# Fitting a minibinder to a helical site on ThsB

The site posed a problem of mixed chemistry: aromatic and aliphatic side chains lay among lysines, so a binder had to cover nonpolar surface while accommodating positive charge. The target was the Thoeris protein ThsB TIR-like domain-containing protein from *Eudoraea* sp. All structures and binding effects were predicted computationally, and none was measured.

Target sequence: MNLFVCFRSVDEYEGMQVINRLKASCNSSLVILEEAGQNLEWKKSVFDKISSAHFVVFLLGETTFKSEHIRWEYNKAVALNKTIIGIKLSGVSEASLLSLKEYSVFDNVDESLEHILTVVKPYAKIAI

Starting 72-residue binder: MPLSPKEIRELFEKLARALAKGEMSPDEIIDLIRRQGLDPQEDVYLFASVNPEIRKLAEELVKSGLLKKLDL

The predicted pose of the binder on its target:
Amino acid sequence: MNLFVCFRSVDEYEGMQVINRLKASCNSSLVILEEAGQNLEWKKSVFDKISSAHFVVFLLGETTFKSEHIRWEYNKAVALNKTIIGIKLSGVSEASLLSLKEYSVFDNVDESLEHILTVVKPYAKIAI
Amino acid sequence: MPLSPKEIRELFEKLARALAKGEMSPDEIIDLIRRQGLDPQEDVYLFASVNPEIRKLAEELVKSGLLKKLDL
């Protein structure tokens, strides 16, 4: 099972704690994406990782969707019809919540794991 | 009104079918994509990698000289 985790670099400290908890609990390879490069080759690499993901997870901070990179990743995940969820970080803003209003948003990583593990049982085999 | 991300993927699939049926020319397809505020080279290329219908669209647009072939 592949998780693609999107977070803004300003949220890296708390974001990495969430990611480590996800890795420990899913017993799976985690595809992690921070804000990064804008060239087409980089965009293709990111697009392929999103396309192969079973869940695309947005870590929601104060300014998450002010990032053009995060918005690009979101738009591609939606266009690829991926399963999208959100996890609230400490400083989550109303604007970030509104950006994911159509999707499940969890108050913490443990609530998100309960959901993920319930849905993923049919996808027990995990790919990197 | 700008297209949502879901509508963008559906648009490319519809355009691929319209080209295959002879209902639209390659030039009309490029013009329509640009009018939606999209980048034909980037977006068609990306979706062609995961959708066979859009790959056929990309191949026809390259054949027509309207897109550059990319090997990534």
């Amino acid at each position: 099972m592949n998780l693609f985790v999107c977070f803004r670099s300003v949220d890296e400290y708390e974001g990495m704690q969430v990611i480590n908890r996800l890795k420990a609990s899913c017993n799976s390879s985690l595809v992690i994406l921070e804000e990064a490069g804008q060239n087409l080759e980089w965009k293709k690499s990111v697009f392929d990782k999103i396309s192969s993901a079973h869940f695309v997870v947005f870590l929601l901070g104060e300014t998450t969707f002010k990032s053009e990179h995060i918005r690009w990743e979101y738009n591609k995940a939606v266009a690829l019809n991926k399963t999208i969820i959100g996890i609230k970080l400490s400083g989550v803003s109303e604007a970030s919540l509104l950006s994911l209003k159509e999707y499940s948003v969890f108050d913490n990583v443990d609530e998100s794991l309960e959901h993920i593990l319930t849905v993923v049982k049919p996808y027990a085999k995990i790919a990197i | 009104m700008p297209l949502s991300p879901k509508e963008i993927r559906e648009l490319f699939e519809k355009l691929a079918r319209a080209l295959a049926k002879g209902e639209m020319s390659p030039d009309e397809i490029i013009d329509l994509i640009r009018r939606q505020g999209l980048d034909p080279q980037e977006d068609v290329y990306l979706f062609a990698s995961v959708n066979p219908e859009i790959r056929k669209l990309a191949e026809e647009l390259v054949k027509s000289g309207l897109l550059k072939k990319l090997d990534l």

The binder engaged the site mainly through helix 3, with further contacts from helix 1 and the C-terminal loop. At each step, a script changed the parent sequence, meaning the best design so far. Residues belong to the binder unless marked as the target's; both chains had an F47.

## Step 1: P5L and D43V

P5L with D43V was predicted to impair binding. In helix 1, P5 had rested against target N75, V78 and A79, while D43 in helix 3 had formed a salt bridge with target K76. Valine cannot make that bridge, but the variant had no reliable pose in which to examine either change.

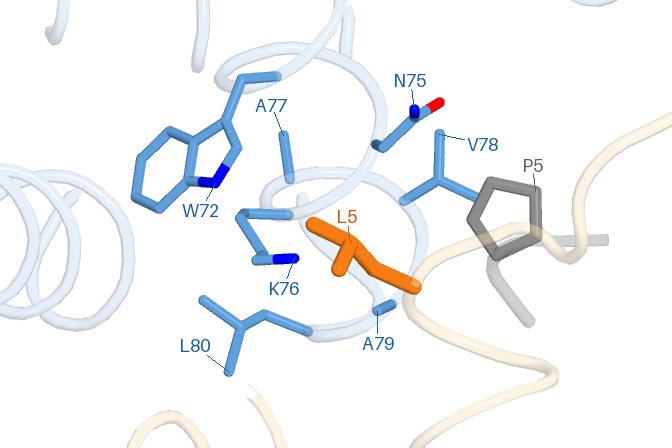
P5L overlaid on the parent pose near target N75, V78 and A79, with the old side chain gray, the new one orange and target residues blue. Each close-up shows one of several predicted models, with close polar atoms joined by dashes; only those that persist from model to model count as bonds in the text.

## Step 2: K6G and L46Q

The predicted effect of K6G and L46Q was negative. K6 had touched target V78, and L46 in helix 3 had nestled against target K44, F47 and W72. The new contacts were uncertain, but glycine may have loosened helix 1, and a polar amide may have suited the aromatic patch poorly.

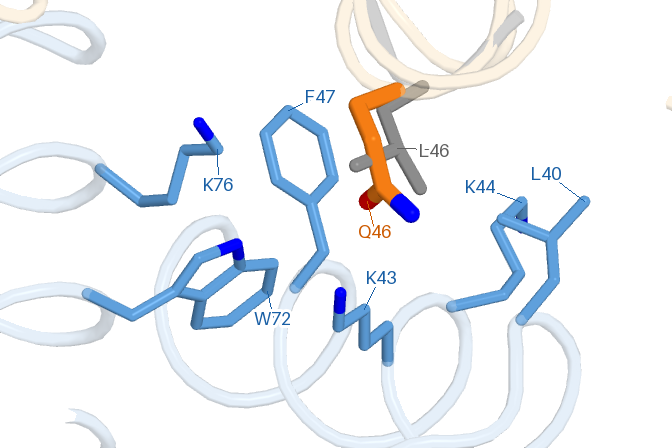
L46Q on the parent pose, beside target K44, F47 and W72.

## Step 3: K6E and F47I

With K6E and F47I, the modelled interaction got weaker. K6 had met target V78, while binder F47 had covered target F47, K76, A79 and L80. Isoleucine perhaps could not replace that broad ring, although the charge reversal and an uncertain pose left the cause open.

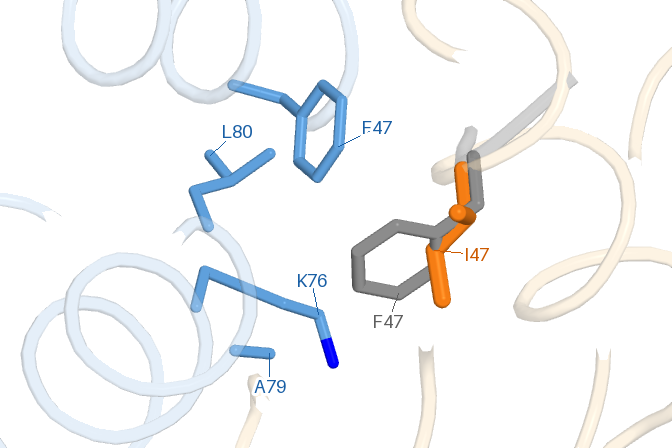
F47I on the parent pose, facing target F47, K76, A79 and L80.

## Step 4: Y45M and L72I

Y45M and L72I left predicted binding about the same, and the parent sequence was kept. Y45 had lain against target L40 and K44, and the terminal L72 against target E41. Both replacements offered hydrophobic bulk, but their placement could not be established.

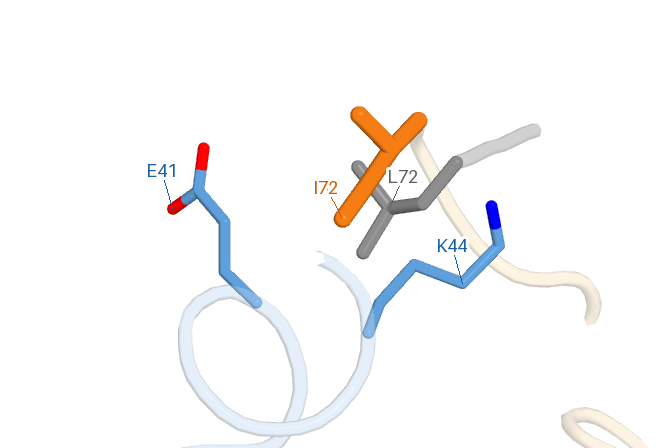
L72I with target E41 and K44.

## Step 5: L46A and L72V

L46A plus L72V was predicted to destabilize the complex. Both side chains became shorter, plausibly reducing coverage of target K44, F47 and W72 at position 46 and of target E41 at position 72. No dependable pose was available to confirm this.

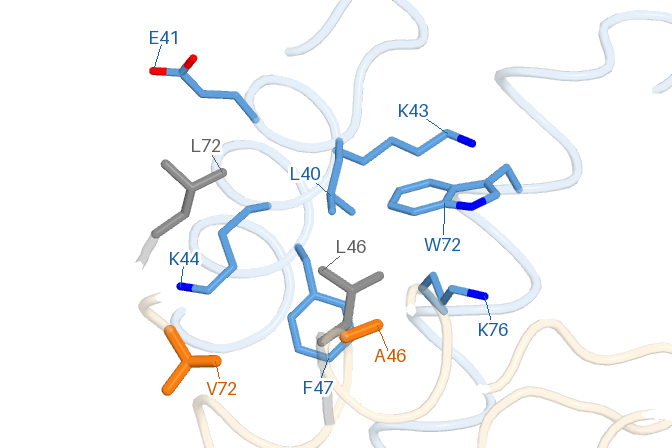
L46A and L72V on the parent pose, near target E41, K44, F47 and W72.

## Step 6: L19Y and A48G

L19Y with A48G was predicted to improve binding, and both entered the parent sequence. Neither position 19 in helix 1 nor position 48 in helix 3 touched the target consistently, before or after. The contacts therefore did not explain the gain.

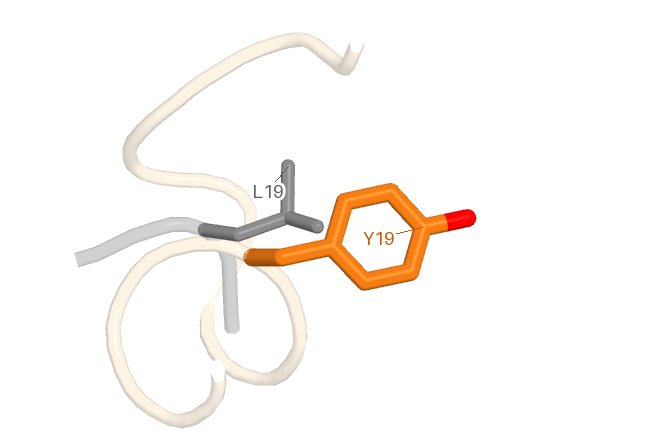
L19Y, with no target residue near enough to draw.

## Step 7: V50A and L70Y

The predicted effect of V50A and L70Y was strongly negative. V50 in helix 3 had contacted target F47, and L70 in the loop had contacted target L40. Alanine may have left the target ring less covered, and tyrosine may have fitted awkwardly, but the new arrangement was unresolved.

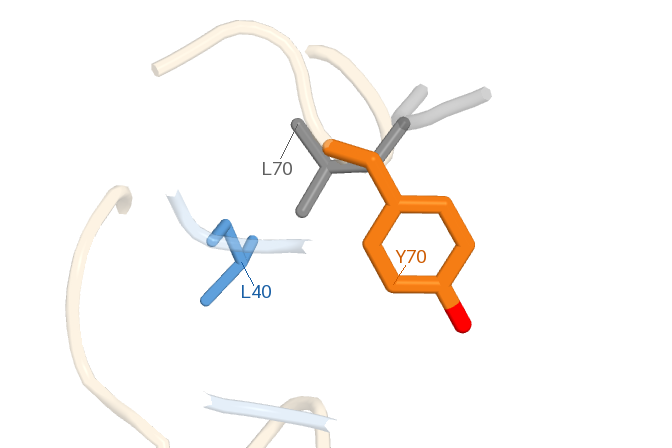
L70Y on the parent pose, next to target L40.

## Step 8: P5T and L46V

P5T and L46V made the modelled interaction much weaker. The variant could not be placed with confidence. Threonine added polarity where proline had met target N75, V78 and A79, while valine, shorter and less suited to helices than leucine, may have fallen short of target F47 and W72.

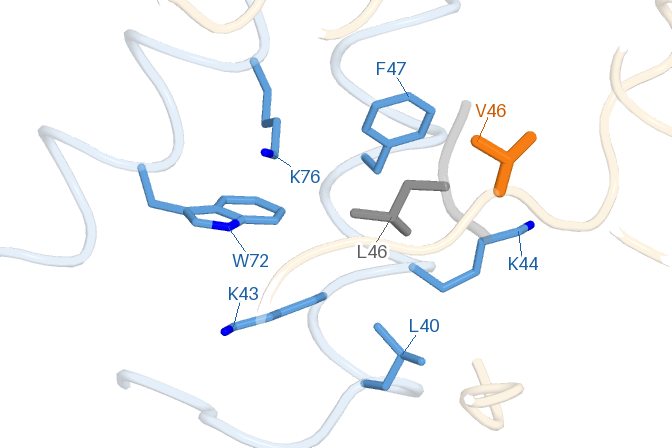
L46V on the parent pose, near target K44, F47 and W72.

## Step 9: E42N and L46E

The variant with E42N and L46E was far inferior by the score. E42 had touched target L40, formed a salt bridge with target K43 and accepted a hydrogen bond from target W72. The changes moved negative charge from that favorable setting to the aromatic patch, probably a poor exchange, though the resulting pose was unreliable.

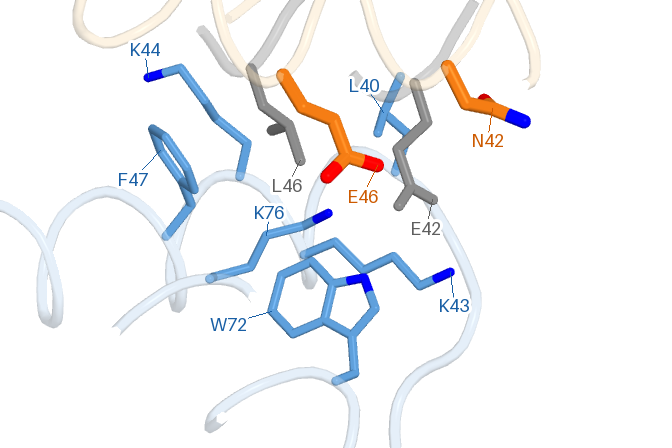
L46E and E42N on the parent pose, among target K43, K44, F47 and W72.

## Step 10: R9P and Y45F

R9P and Y45F had a strongly positive predicted effect, and both were carried forward. In helix 1, P9 kept contact with target A79 but lost arginine's hydrogen bond to that residue's backbone. F45 met target L40 and K44, as tyrosine had. Removing a positive charge near a lysine-rich surface, or a hydroxyl near nonpolar atoms, might have helped; the contacts alone did not account for so large a gain.

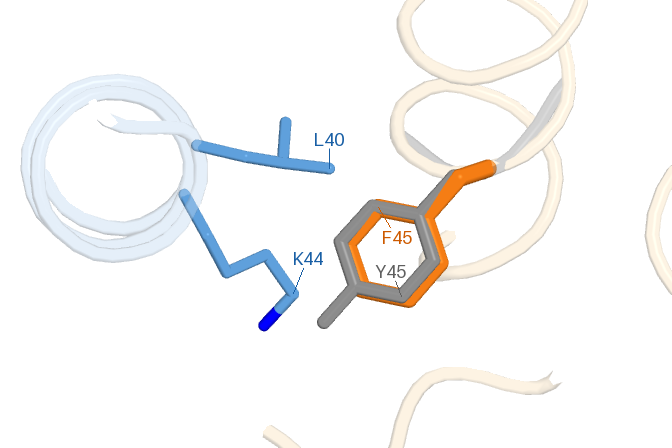
Y45F with target L40 and K44.

## Step 11: L46Y and V50I

L46Y with V50I was predicted to destabilize the complex severely. Both original residues had leaned on target F47, with L46 also reaching target K44 and W72. Enlarging them together may have crowded the patch, an inference made without a trustworthy pose.

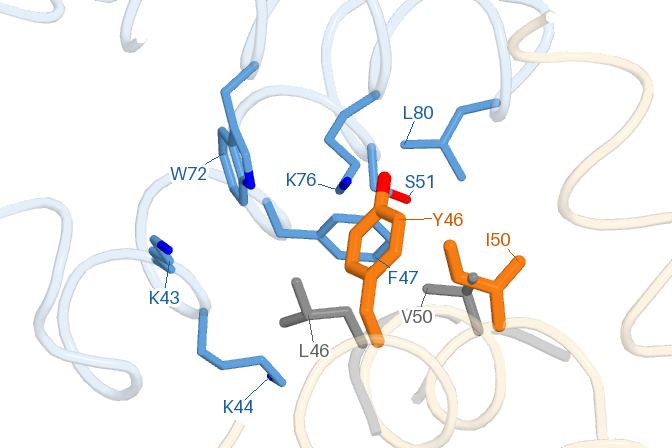
L46Y and V50I on the parent pose, near target K44, F47, S51 and W72.

## Step 12: K14A and K68E

The predicted effect of K14A and K68E was roughly neutral, and neither was retained. These positions, in helix 1 and the loop respectively, made no persistent target contact in either design. Making the binder more negative there brought no evident benefit.

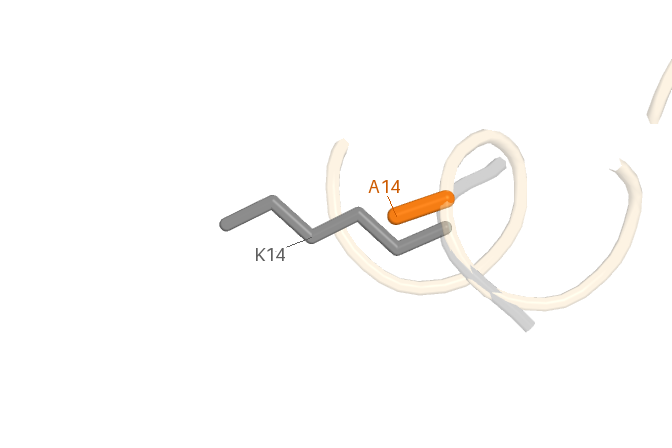
K14A, with no target residue within drawing distance.

## Step 13: D43N and L70Y

D43N and L70Y were predicted to impair binding. The salt bridge to target K76 became a hydrogen bond from neutral N43, while Y70 preserved contact with target L40. K6 also gained a hydrogen bond to target N81. The lost charge pair was a plausible cost, but its effect could not be separated from that of the tyrosine.

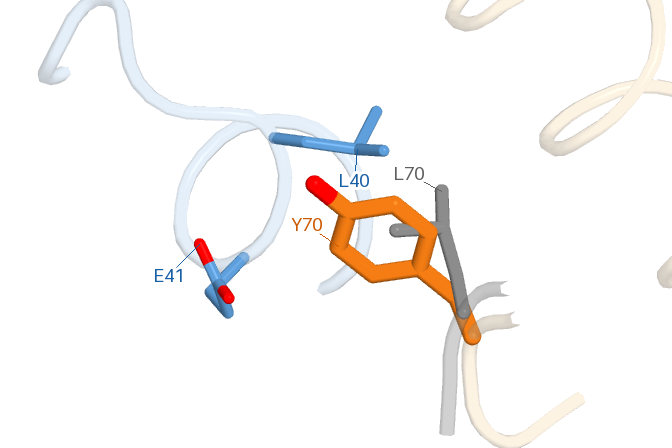
L70Y with target L40 and E41.

## Step 14: D43E and L72F

With D43E and L72F, the modelled interaction got stronger, and this variant became the parent sequence. The longer E43 maintained the salt bridge to target K76. L72 had by then been touching target L40 and E41, and F72 reached target K44 as well. Broader packing with the charge pair intact may have explained the gain.

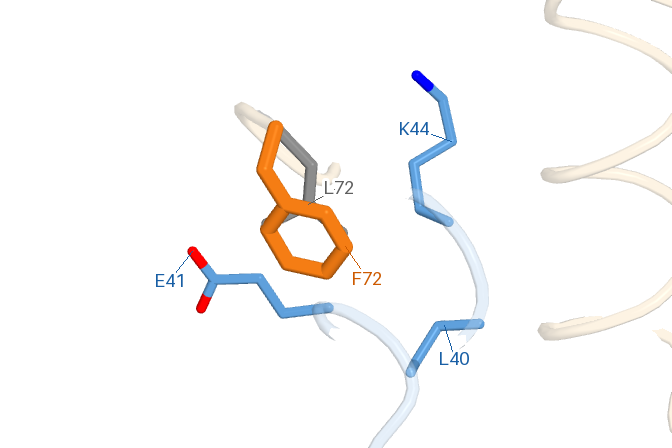
L72F with target L40, E41 and K44.

## Step 15: L46M and F47L

L46M plus F47L was far inferior by the score. M46 still met target K44, F47 and W72, but exchanged target L40 for target K43. L47 only grazed target F47 and no longer reached target A79 or L80. Elsewhere, P5, E42 and F45 lost packing against target A79, K43 and L40, respectively, suggesting that the disturbance spread across the interface.

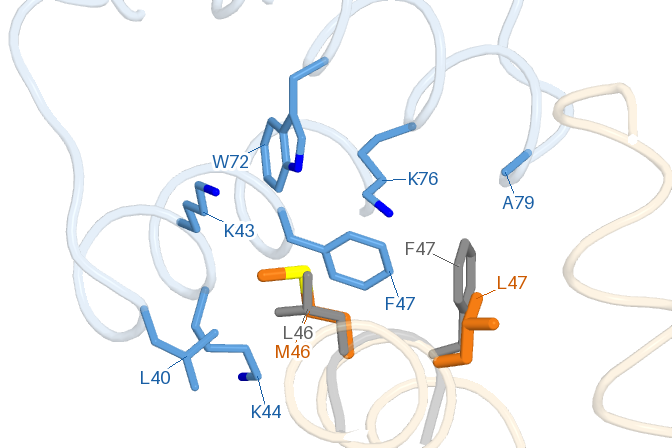
L46M and F47L among target L40, K43, K44, F47, W72 and A79.

## Step 16: E42D and L70M

E42D and L70M were predicted to impair binding greatly. The shorter D42 kept the salt bridge to target K43 but lost both the packing against it and the hydrogen bond to target W72. D42 and M70 still touched target L40. Binder F47 also parted from target L80, and F72 from target L40 and E41. Reach may therefore have mattered alongside charge at position 42, although methionine could have contributed.

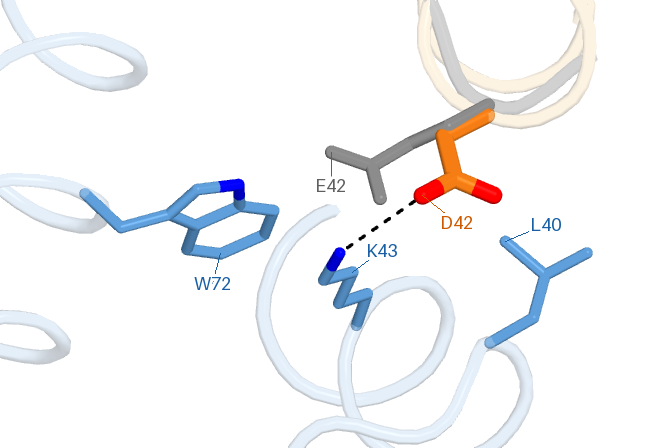
E42D with target L40, K43 and W72.

## Step 17: P9F and E43Q

After P9F and E43Q, the modelled interaction got much weaker. A large ring replaced the compact proline beside target A79, and neutral glutamine could not form the salt bridge with target K76. Either could have been costly; the variant's geometry remained uncertain.

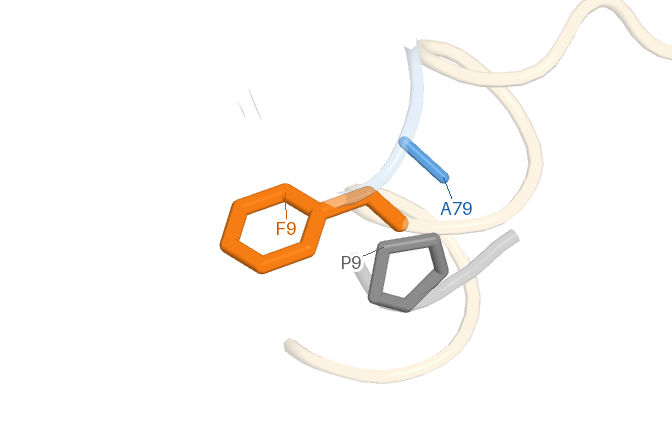
P9F on the parent pose, beside target A79.

## The final design

The best design came from step 14 and carried R9P, L19Y, D43E, Y45F, A48G and L72F. It was far superior to the start by the score, and its interface was predicted with confidence.

Final sequence: MPLSPKEIPELFEKLARAYAKGEMSPDEIIDLIRRQGLDPQEEVFLFGSVNPEIRKLAEELVKSGLLKKLDF

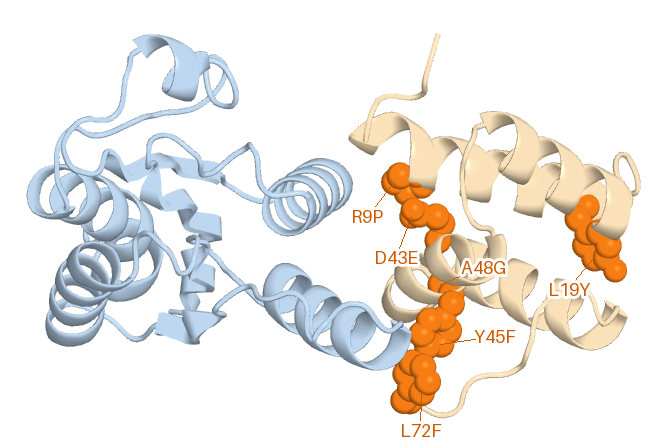
The final complex, with the target pale blue, the binder pale orange and side chains that differ from the start as orange spheres.

## What the predictions favored

Changes always came in pairs, so preferences at single positions remained inferences. The predictions favored a closely fitted hydrophobic center on helix 3: leucine at 46 against target F47 and W72, phenylalanine at 47 across target F47, A79 and L80, and valine at 50. Phenylalanines at 45 and 72 covered target L40 and K44, joined by L70 and S49, respectively. In helix 1, compact prolines at 5 and 9 met target A79, and K6 met target V78.

Around this center, the favored charges were glutamates at 42 and 43, paired with target K43 and K76. Y19 and G48 were favored together for reasons the contacts did not reveal.

The predictions argued against neutralizing either acid, shortening E42, or replacing binder F47 with an aliphatic residue. Most consistently, they disfavored variants that replaced L46, whether with a smaller, larger, more flexible, polar or charged side chain.